Designing a nanobody against a RelE/ParE family toxin

The starting design is a 112-residue nanobody with no settled place on its target: the model cannot say with confidence where it sits. The target is a type II toxin-antitoxin system toxin of the RelE/ParE family, from an unclassified Sphingomonas. Every structure and binding effect described here is computed, not measured.

Target sequence: MRLLWETKARNELRAILDYIGDRNVSAAARMEDAIFGTVEMVLRNPFMYRPGRVRGTREAVAHPNYVIVYKADDDTVTILAVLHARQRYP

Starting nanobody: EVQLVESGGGLVQAGGSLRLSCVASGIGLNFIPPAWYRQPPGNERDWVATIPEYSRFYADSVKGRFTVSRDNAKNTLYLQMNSLEPEDTATYYCWDIRLNIWGQGTLVTVSS

In silico complex, binder last:
Amino acid sequence: MRLLWETKARNELRAILDYIGDRNVSAAARMEDAIFGTVEMVLRNPFMYRPGRVRGTREAVAHPNYVIVYKADDDTVTILAVLHARQRYP
Amino acid sequence: EVQLVESGGGLVQAGGSLRLSCVASGIGLNFIPPAWYRQPPGNERDWVATIPEYSRFYADSVKGRFTVSRDNAKNTLYLQMNSLEPEDTATYYCWDIRLNIWGQGTLVTVSS
Repeated sequence: MRLLWETKARNELRAILDYIGDRNVSAAARMEDAIFGTVEMVLRNPFMYRPGRVRGTREAVAHPNYVIVYKADDDTVTILAVLHARQRYP
Repeated sequence: EVQLVESGGGLVQAGGSLRLSCVASGIGLNFIPPAWYRQPPGNERDWVATIPEYSRFYADSVKGRFTVSRDNAKNTLYLQMNSLEPEDTATYYCWDIRLNIWGQGTLVTVSS
């Protein structure tokens, strides 16, 4: 199973971890672990998570405050966004 | 300029072990989770493992056989591969997600 990250999602992840890390390095590290743990679970079971707010996407809750938006096909998972759970999107 | 350089690949018989290294130069990778990918001959790159600060995550196909570690003081990521099988034959890459950069790769060939 391939894993791809859209530029937007990479930038969002960087911004989230930098924001948290500026305040609490240990919290940023725990958030990093949680996000990548969720990505690993998505790779194992890409079609088990709920549909996203945009057609063709799915959402995985990485942390009560953060949601991963992704799409999946036969052999590829693409991470589309990493958002605060109360953040409006699309 | 940031560069990732993989090393430690080679030819090994099934059941053998290898240890790969990925050295980062240019800037430190303190907050950047290192990842290993592999590209089997004629196929796309597949995720192998991710090593954030406290946790280690592995693809099902390598779990229990491969172990990742890192040495932040040396900016080096390691992949210890045990109980190698012919299906593990691939070019192995390290990847930095925040910078979206790849190393040149190191070839691992596992003979039966």

Residues are numbered sequentially along each chain, without an antibody numbering scheme. Each round changes the nanobody and compares the result with the baseline, the best design so far.

Round 1 tries Y54->Q in CDR2, and predicted binding is weaker. An aromatic ring gives way to a flexible polar side chain, but neither version has a reliable pose, so no contact can be blamed.

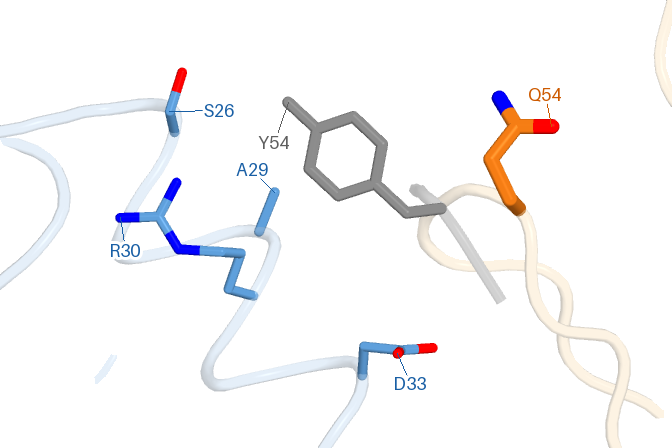
Y54->Q near target S26, A29, R30 and D33, with the old side chain gray, the new one orange and target residues blue. In every panel, a dashed line is a polar contact in that particular model; a bond that most other predictions lack is treated as absent in the text.

Round 2 makes S55->N/Y58->G, both in CDR2, and also weakens predicted binding. The placement remains uncertain, and the effects of enlarging the serine and removing the tyrosine ring cannot be separated.

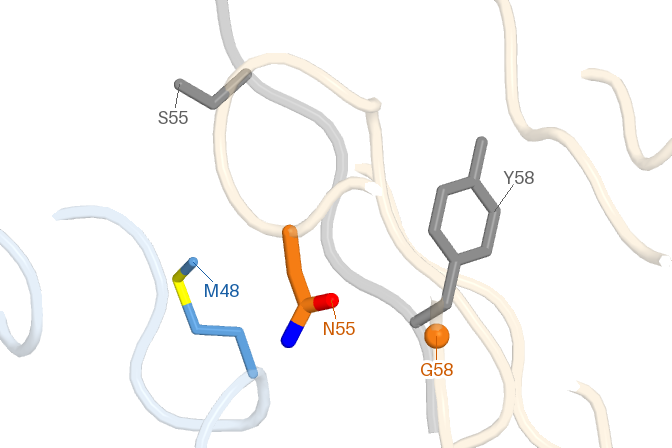
S55->N/Y58->G with target M48, the old binder laid onto the new pose.

With N100->T in CDR3, round 3 leaves predicted binding about the same. One small, neutral polar residue replaces another, and the nanobody still has no clear position. The starting design remains the baseline.

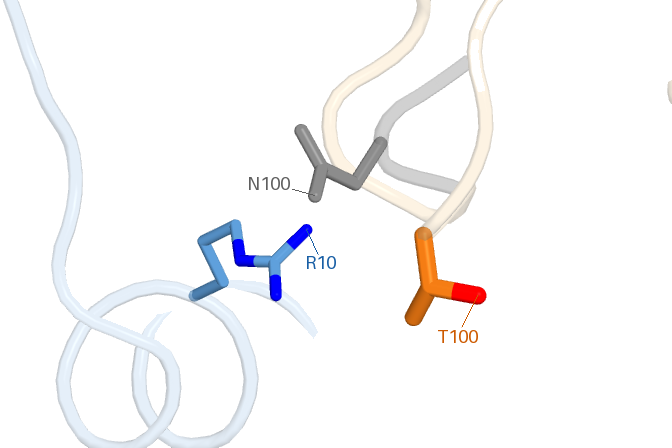
N100->T with target R10.

Round 4 combines E53->A/N100->D, and predicted binding is stronger. A confident pose now emerges. In CDR2, A53 rests against target A29 and makes backbone hydrogen bonds with target E32 and D33. In CDR3, D100 forms a salt bridge with target R10. The old glutamate would plausibly have been repelled by those acidic neighbors, while the new aspartate complements an arginine. Either change could be responsible, and both enter the baseline.

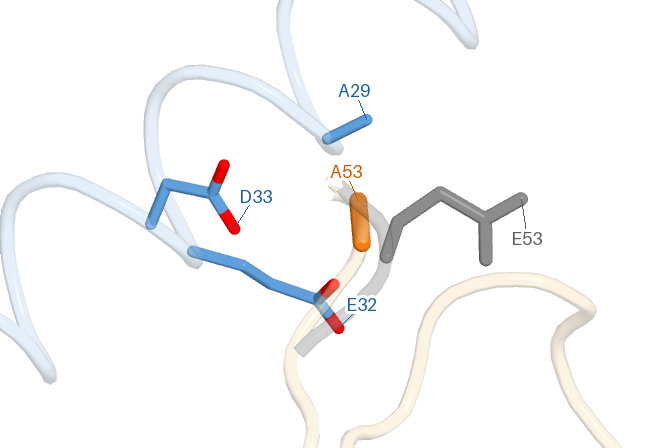
E53->A with target A29, E32 and D33.

P52->R, in round 5, makes predicted binding much weaker. This CDR2 proline lies against E32, D33 and F36 on a target helix, and with arginine there the pose is no longer reliable. A positive charge might seem suited to the acidic pair, but the long side chain probably has too little room.

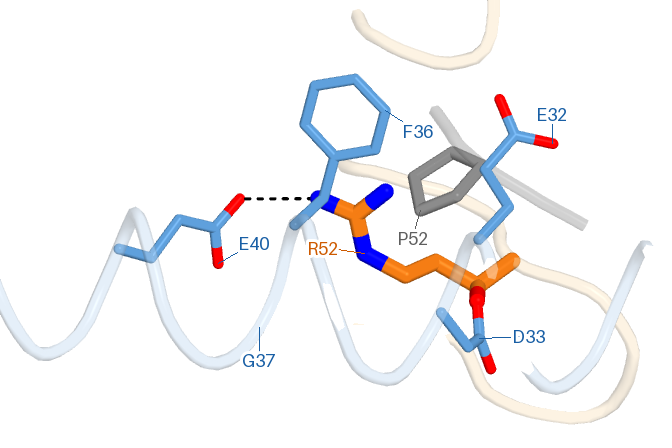
P52->R with target E32, D33, F36, G37 and E40.

Round 6 tests D100->E, with little change in predicted binding. The longer glutamate keeps the salt bridge to target R10, though it lies less closely against it. Elsewhere, binder I32 reaches target R14 and binder P52 leaves target F36. Either acid appears to serve, and the baseline keeps aspartate.

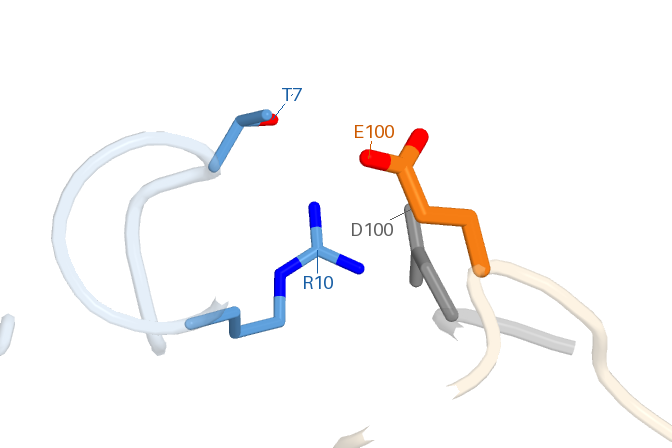
D100->E with target T7 and R10.

In round 7, L99->R in CDR3 strengthens predicted binding. The leucine only grazes target R14, and the arginine puts a positive charge close to that same positive residue, so the local contact does not explain the gain. The benefit may be indirect: binder R98 now meets target L17, and framework D46 meets target R2. R99 is carried forward.

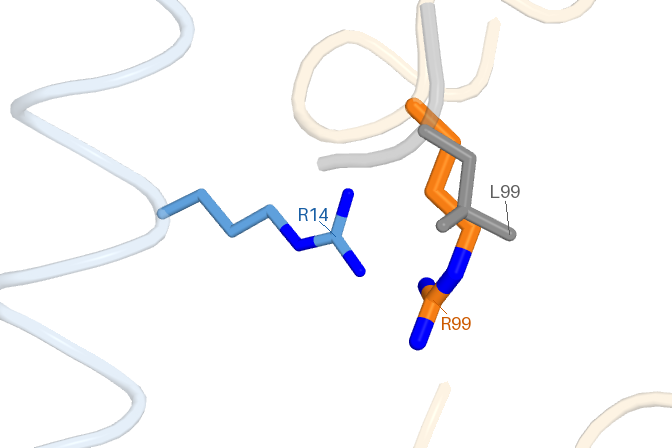
L99->R with target R14.

Round 8 pairs S55->R/R99->F, and predicted binding is weaker. Serine 55 hydrogen bonds to target D33 through both backbone and side chain, and arginine keeps the backbone bond but otherwise just leans on D33. F99 lies against target R14, removing the like-charge pairing. Binder F31 and I32 gain contacts, while Y54 loses target R30 and R98 loses target L17. The lost serine bond is a plausible cost, but this round cannot separate the changes.

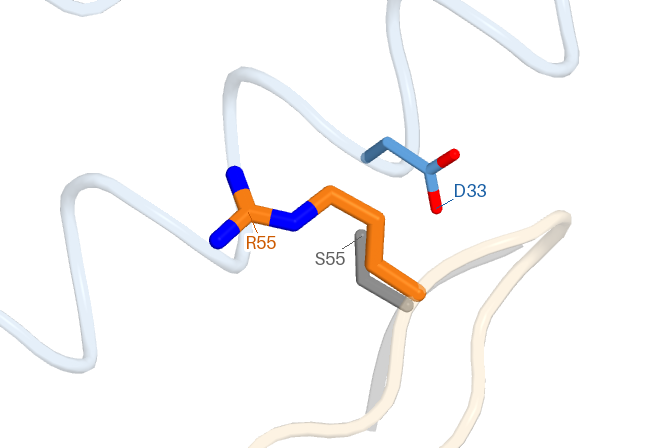
S55->R with target D33.

Predicted binding also weakens in round 9, with Y54->W. The tyrosine spreads across target A29, R30 and D33. Tryptophan keeps its hold on D33, including the backbone hydrogen bond, but loses A29 and R30, and a new contact between binder P33 and target E32 does not make up the difference. The larger ring seems to fit this stretch of helix less well.

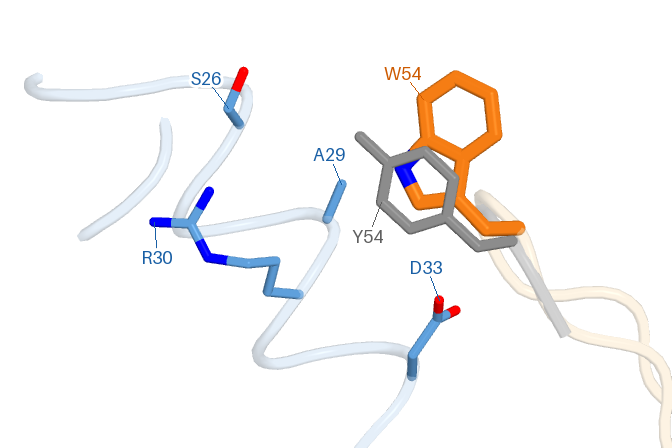
Y54->W with target S26, A29, R30 and D33.

Round 10 makes S55->W/F57->N in CDR2, and predicted binding is far weaker. In the baseline, S55 hydrogen bonds to target D33 and F57 covers target F36, G37 and E40. The variant cannot be placed reliably. It puts bulk at a small polar site and removes a ring from a broad contact, and either could be damaging.

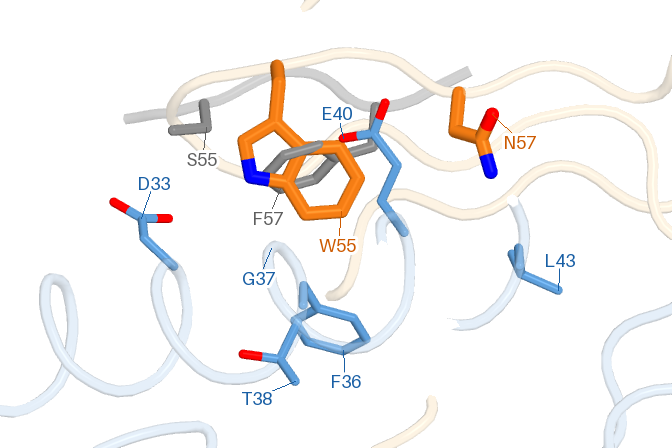
S55->W/F57->N with target D33, F36, G37, T38, E40 and L43.

For P34->S/I97->L, in round 11, predicted binding is essentially unchanged. P34, in CDR1, only brushes target F36, and serine makes no lasting contact. In CDR3, I97 nestles among target W5, R10, L13 and F36, and leucine keeps all but L13. Binder Y54 also slips off target R30. A hydrophobic residue of the same size seems acceptable at 97, but neither change is kept.

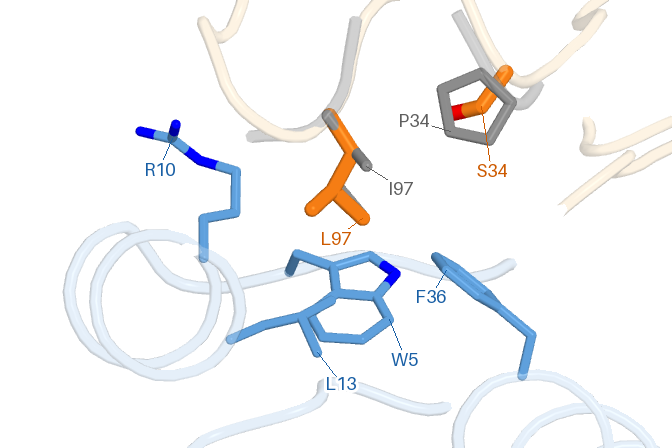
P34->S/I97->L with target W5, R10, L13 and F36.

Round 12 tries R98->W in CDR3, and predicted binding is much stronger. The arginine lies against target R14 and L17, and tryptophan keeps both while adding L13. Its broad ring probably suits the leucines and the nonpolar stem of R14, and it removes a positive charge from beside that arginine. Binder P33 also gains target F36 and framework W47 gains target E40, although binder D46 leaves target R2 and binder D60 comes near the like-charged E40. This becomes the baseline.

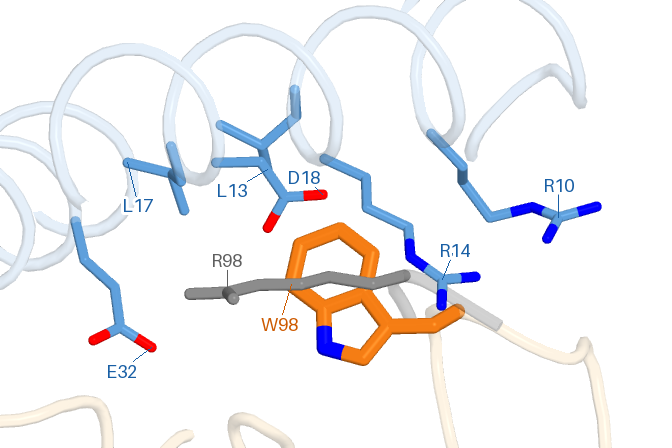
R98->W with target R10, L13, R14, L17, D18 and E32.

S55->G/W98->V gives weaker predicted binding in round 13. Glycine keeps the backbone hydrogen bond to target D33 but has no side chain to bond with. Valine reaches target R14 but neither L13 nor L17. Binder Y58 gains a backbone hydrogen bond to target E40, and binder D60 moves clear of that residue, apparently without offsetting the losses. Both changes remove contacts, so either may contribute.

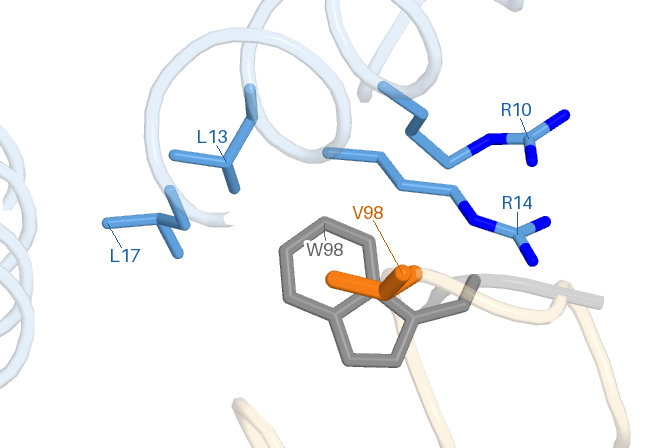
W98->V with target R10, L13, R14 and L17.

Round 14 takes S55->R alone, and predicted binding is weaker. Arginine again keeps the backbone bond to target D33 and rests against it, without forming a salt bridge. Binder A53 loses its bond to target E32, Y54 lies less closely on D33, and binder P33 leaves target F36, while Y58 gains its bond to target E40. Here the long side chain seems to unsettle the loop without replacing the serine's hydrogen bond.

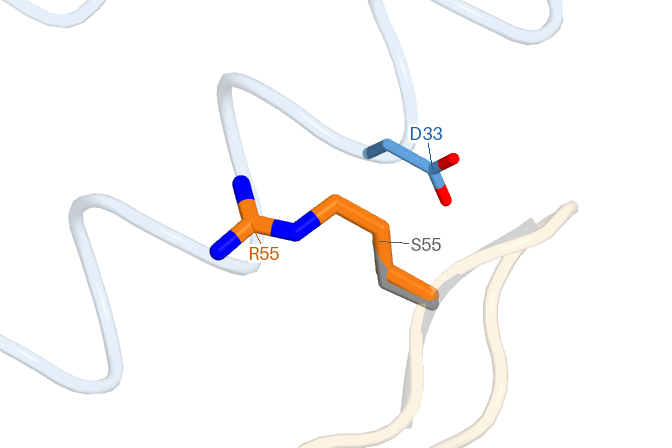
S55->R with target D33.

In round 15, P52->G/R56->T in CDR2 makes predicted binding stronger. Glycine gives up the proline's contact with target F36 and only skims E32 and D33. R56 has no steady partner, and threonine just brushes target E40. The neighbors may matter more: binder F57 extends onto target D33, Y58 bonds to E40, and D60 moves away from E40, though Y54 loosens against D33. Smaller residues may let the loop settle differently. Neither change can be credited alone, and both join the baseline.

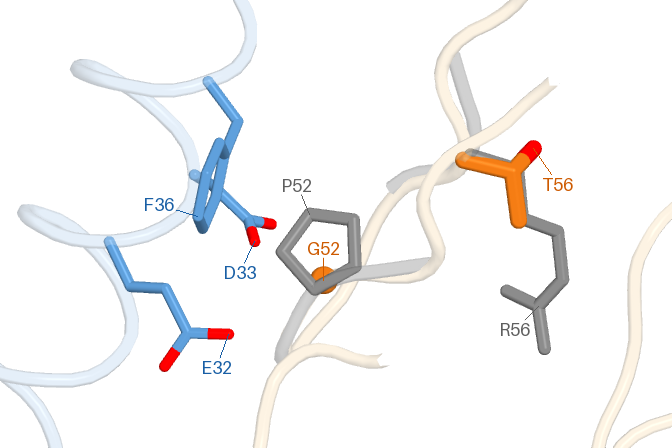
P52->G/R56->T with target E32, D33 and F36.

Round 16 tests D100->A, and predicted binding is far weaker. The salt bridge to target R10 disappears, leaving alanine in only slight contact. Framework D46 and W47 also lose their hold on target M1, including a backbone-to-backbone hydrogen bond. Since glutamate was tolerated here, the negative charge is probably what matters, and it may help steady the whole pose.

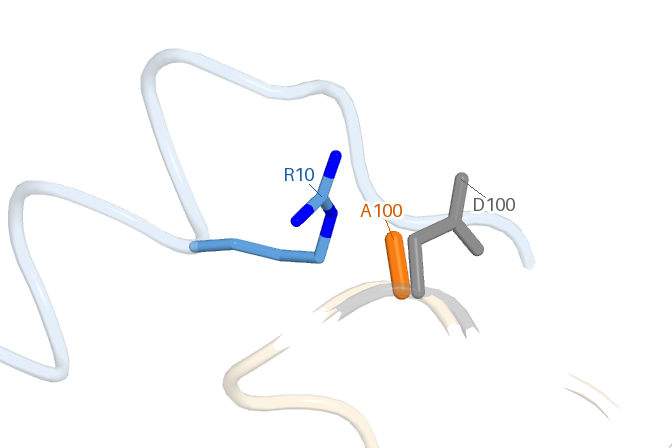
D100->A with target R10.

With S55->R/I97->L, round 17 leaves predicted binding about level. This time R55 does form a salt bridge with target D33, in place of the serine's hydrogen bonds. L97 matches isoleucine's contacts with target W5, R10 and F36, including a backbone bond to R10. Binder Y54 regains contact with D33, but A53 loses target A29 and a bond to D33, and W47 leaves target E40. The gains and losses may cancel, and the baseline stands.

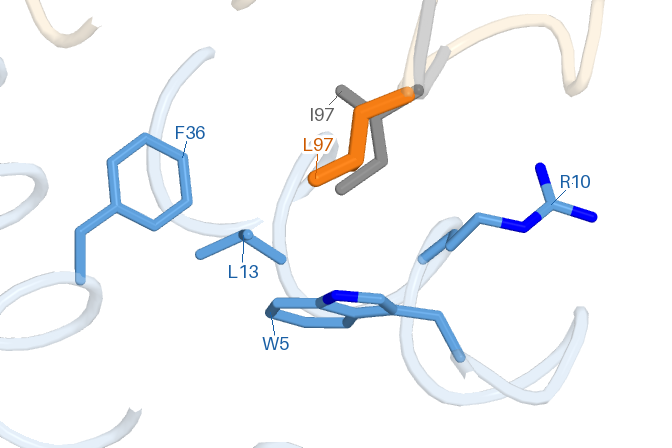
I97->L with target W5, R10, L13 and F36.

Round 18 makes I97->T, and predicted binding weakens sharply. The isoleucine sits against target W5, R10 and F36, and with threonine the model can no longer place the nanobody confidently. Threonine is branched like isoleucine, but smaller and polar. As leucine was tolerated, this site between aromatic residues appears to need hydrophobic bulk.

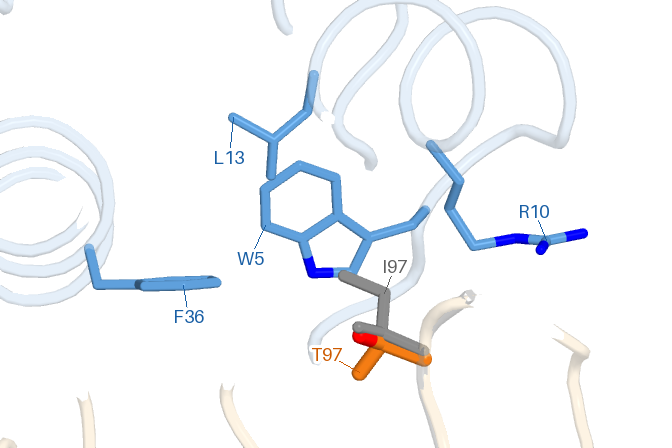
I97->T with target W5, R10, L13 and F36, the two designs superimposed.

F57->N, in round 19, leads to much weaker predicted binding. The phenylalanine spans target D33, F36, G37 and E40, and with asparagine the pose becomes uncertain. Target G37 has no side chain, which probably leaves a flat patch that a ring covers well and a small amide cannot. This change alone could account for the result of round 10, so that round says little about tryptophan at 55.

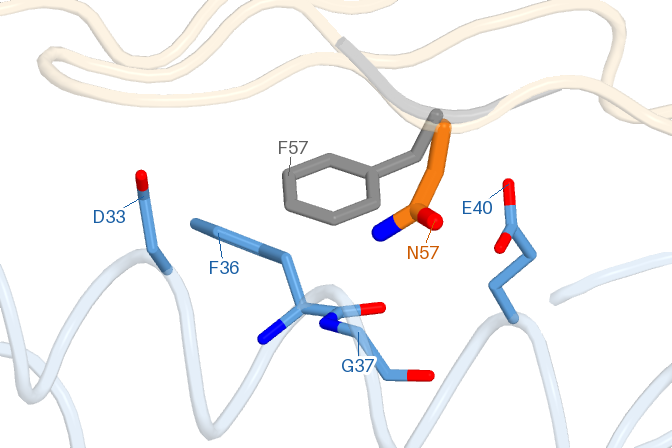
F57->N with target D33, F36, G37 and E40, the two designs superimposed.

The best design overall is the one from round 15, carrying P52->G/E53->A/R56->T/R98->W/L99->R/N100->D. Its predicted binding is far stronger than that of the start, and its modelled interface is confident.

Final nanobody: EVQLVESGGGLVQAGGSLRLSCVASGIGLNFIPPAWYRQPPGNERDWVATIGAYSTFYADSVKGRFTVSRDNAKNTLYLQMNSLEPEDTATYYCWDIWRDIWGQGTLVTVSS

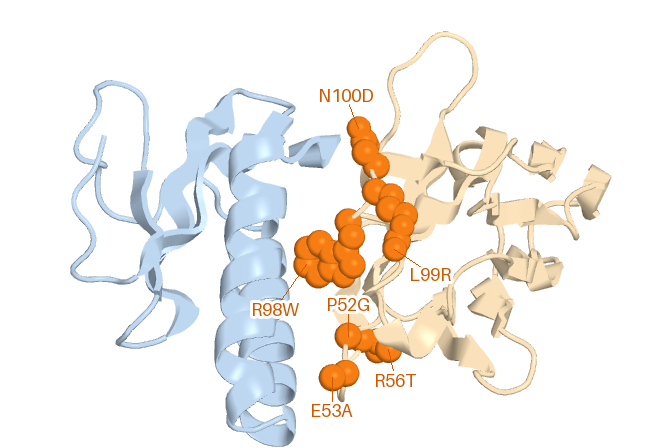
The whole final complex, with the target pale blue, the binder pale orange and the side chains that differ from the start as orange spheres.

What this target wants, according to the predictions, is a binder that covers two helices and the neighboring N-terminal strand. CDR3 serves the strand and the first helix. Binder W95 and I97 meet target W5 and R10, and position 97 favors isoleucine or leucine. Position 98 favors a large aromatic residue across target L13, R14 and L17, and position 100 an acid to pair with target R10. Arginine is favored over leucine at 99 despite the nearby target R14, for reasons that remain unclear.

CDR2 serves the helix running through target A29 to E40. The predictions favor tyrosine at 54, serine at 55 to hydrogen bond with target D33, and phenylalanine at 57 over target F36 and G37. Small residues at 52, 53 and 56 do well, though those changes were only tested in pairs. Framework Y37, E44, D46 and W47 complete the interface along target M1, R2 and L3, but were never varied.

The predictions argue against arginine at 52, tryptophan at 54, a small polar residue at 57 or 97, and losing the acid at 100. Arginine at 55 at best breaks even, even when it forms a salt bridge. Charge pairing is favored at target R10, while around target D33 a close fit seems to count for more.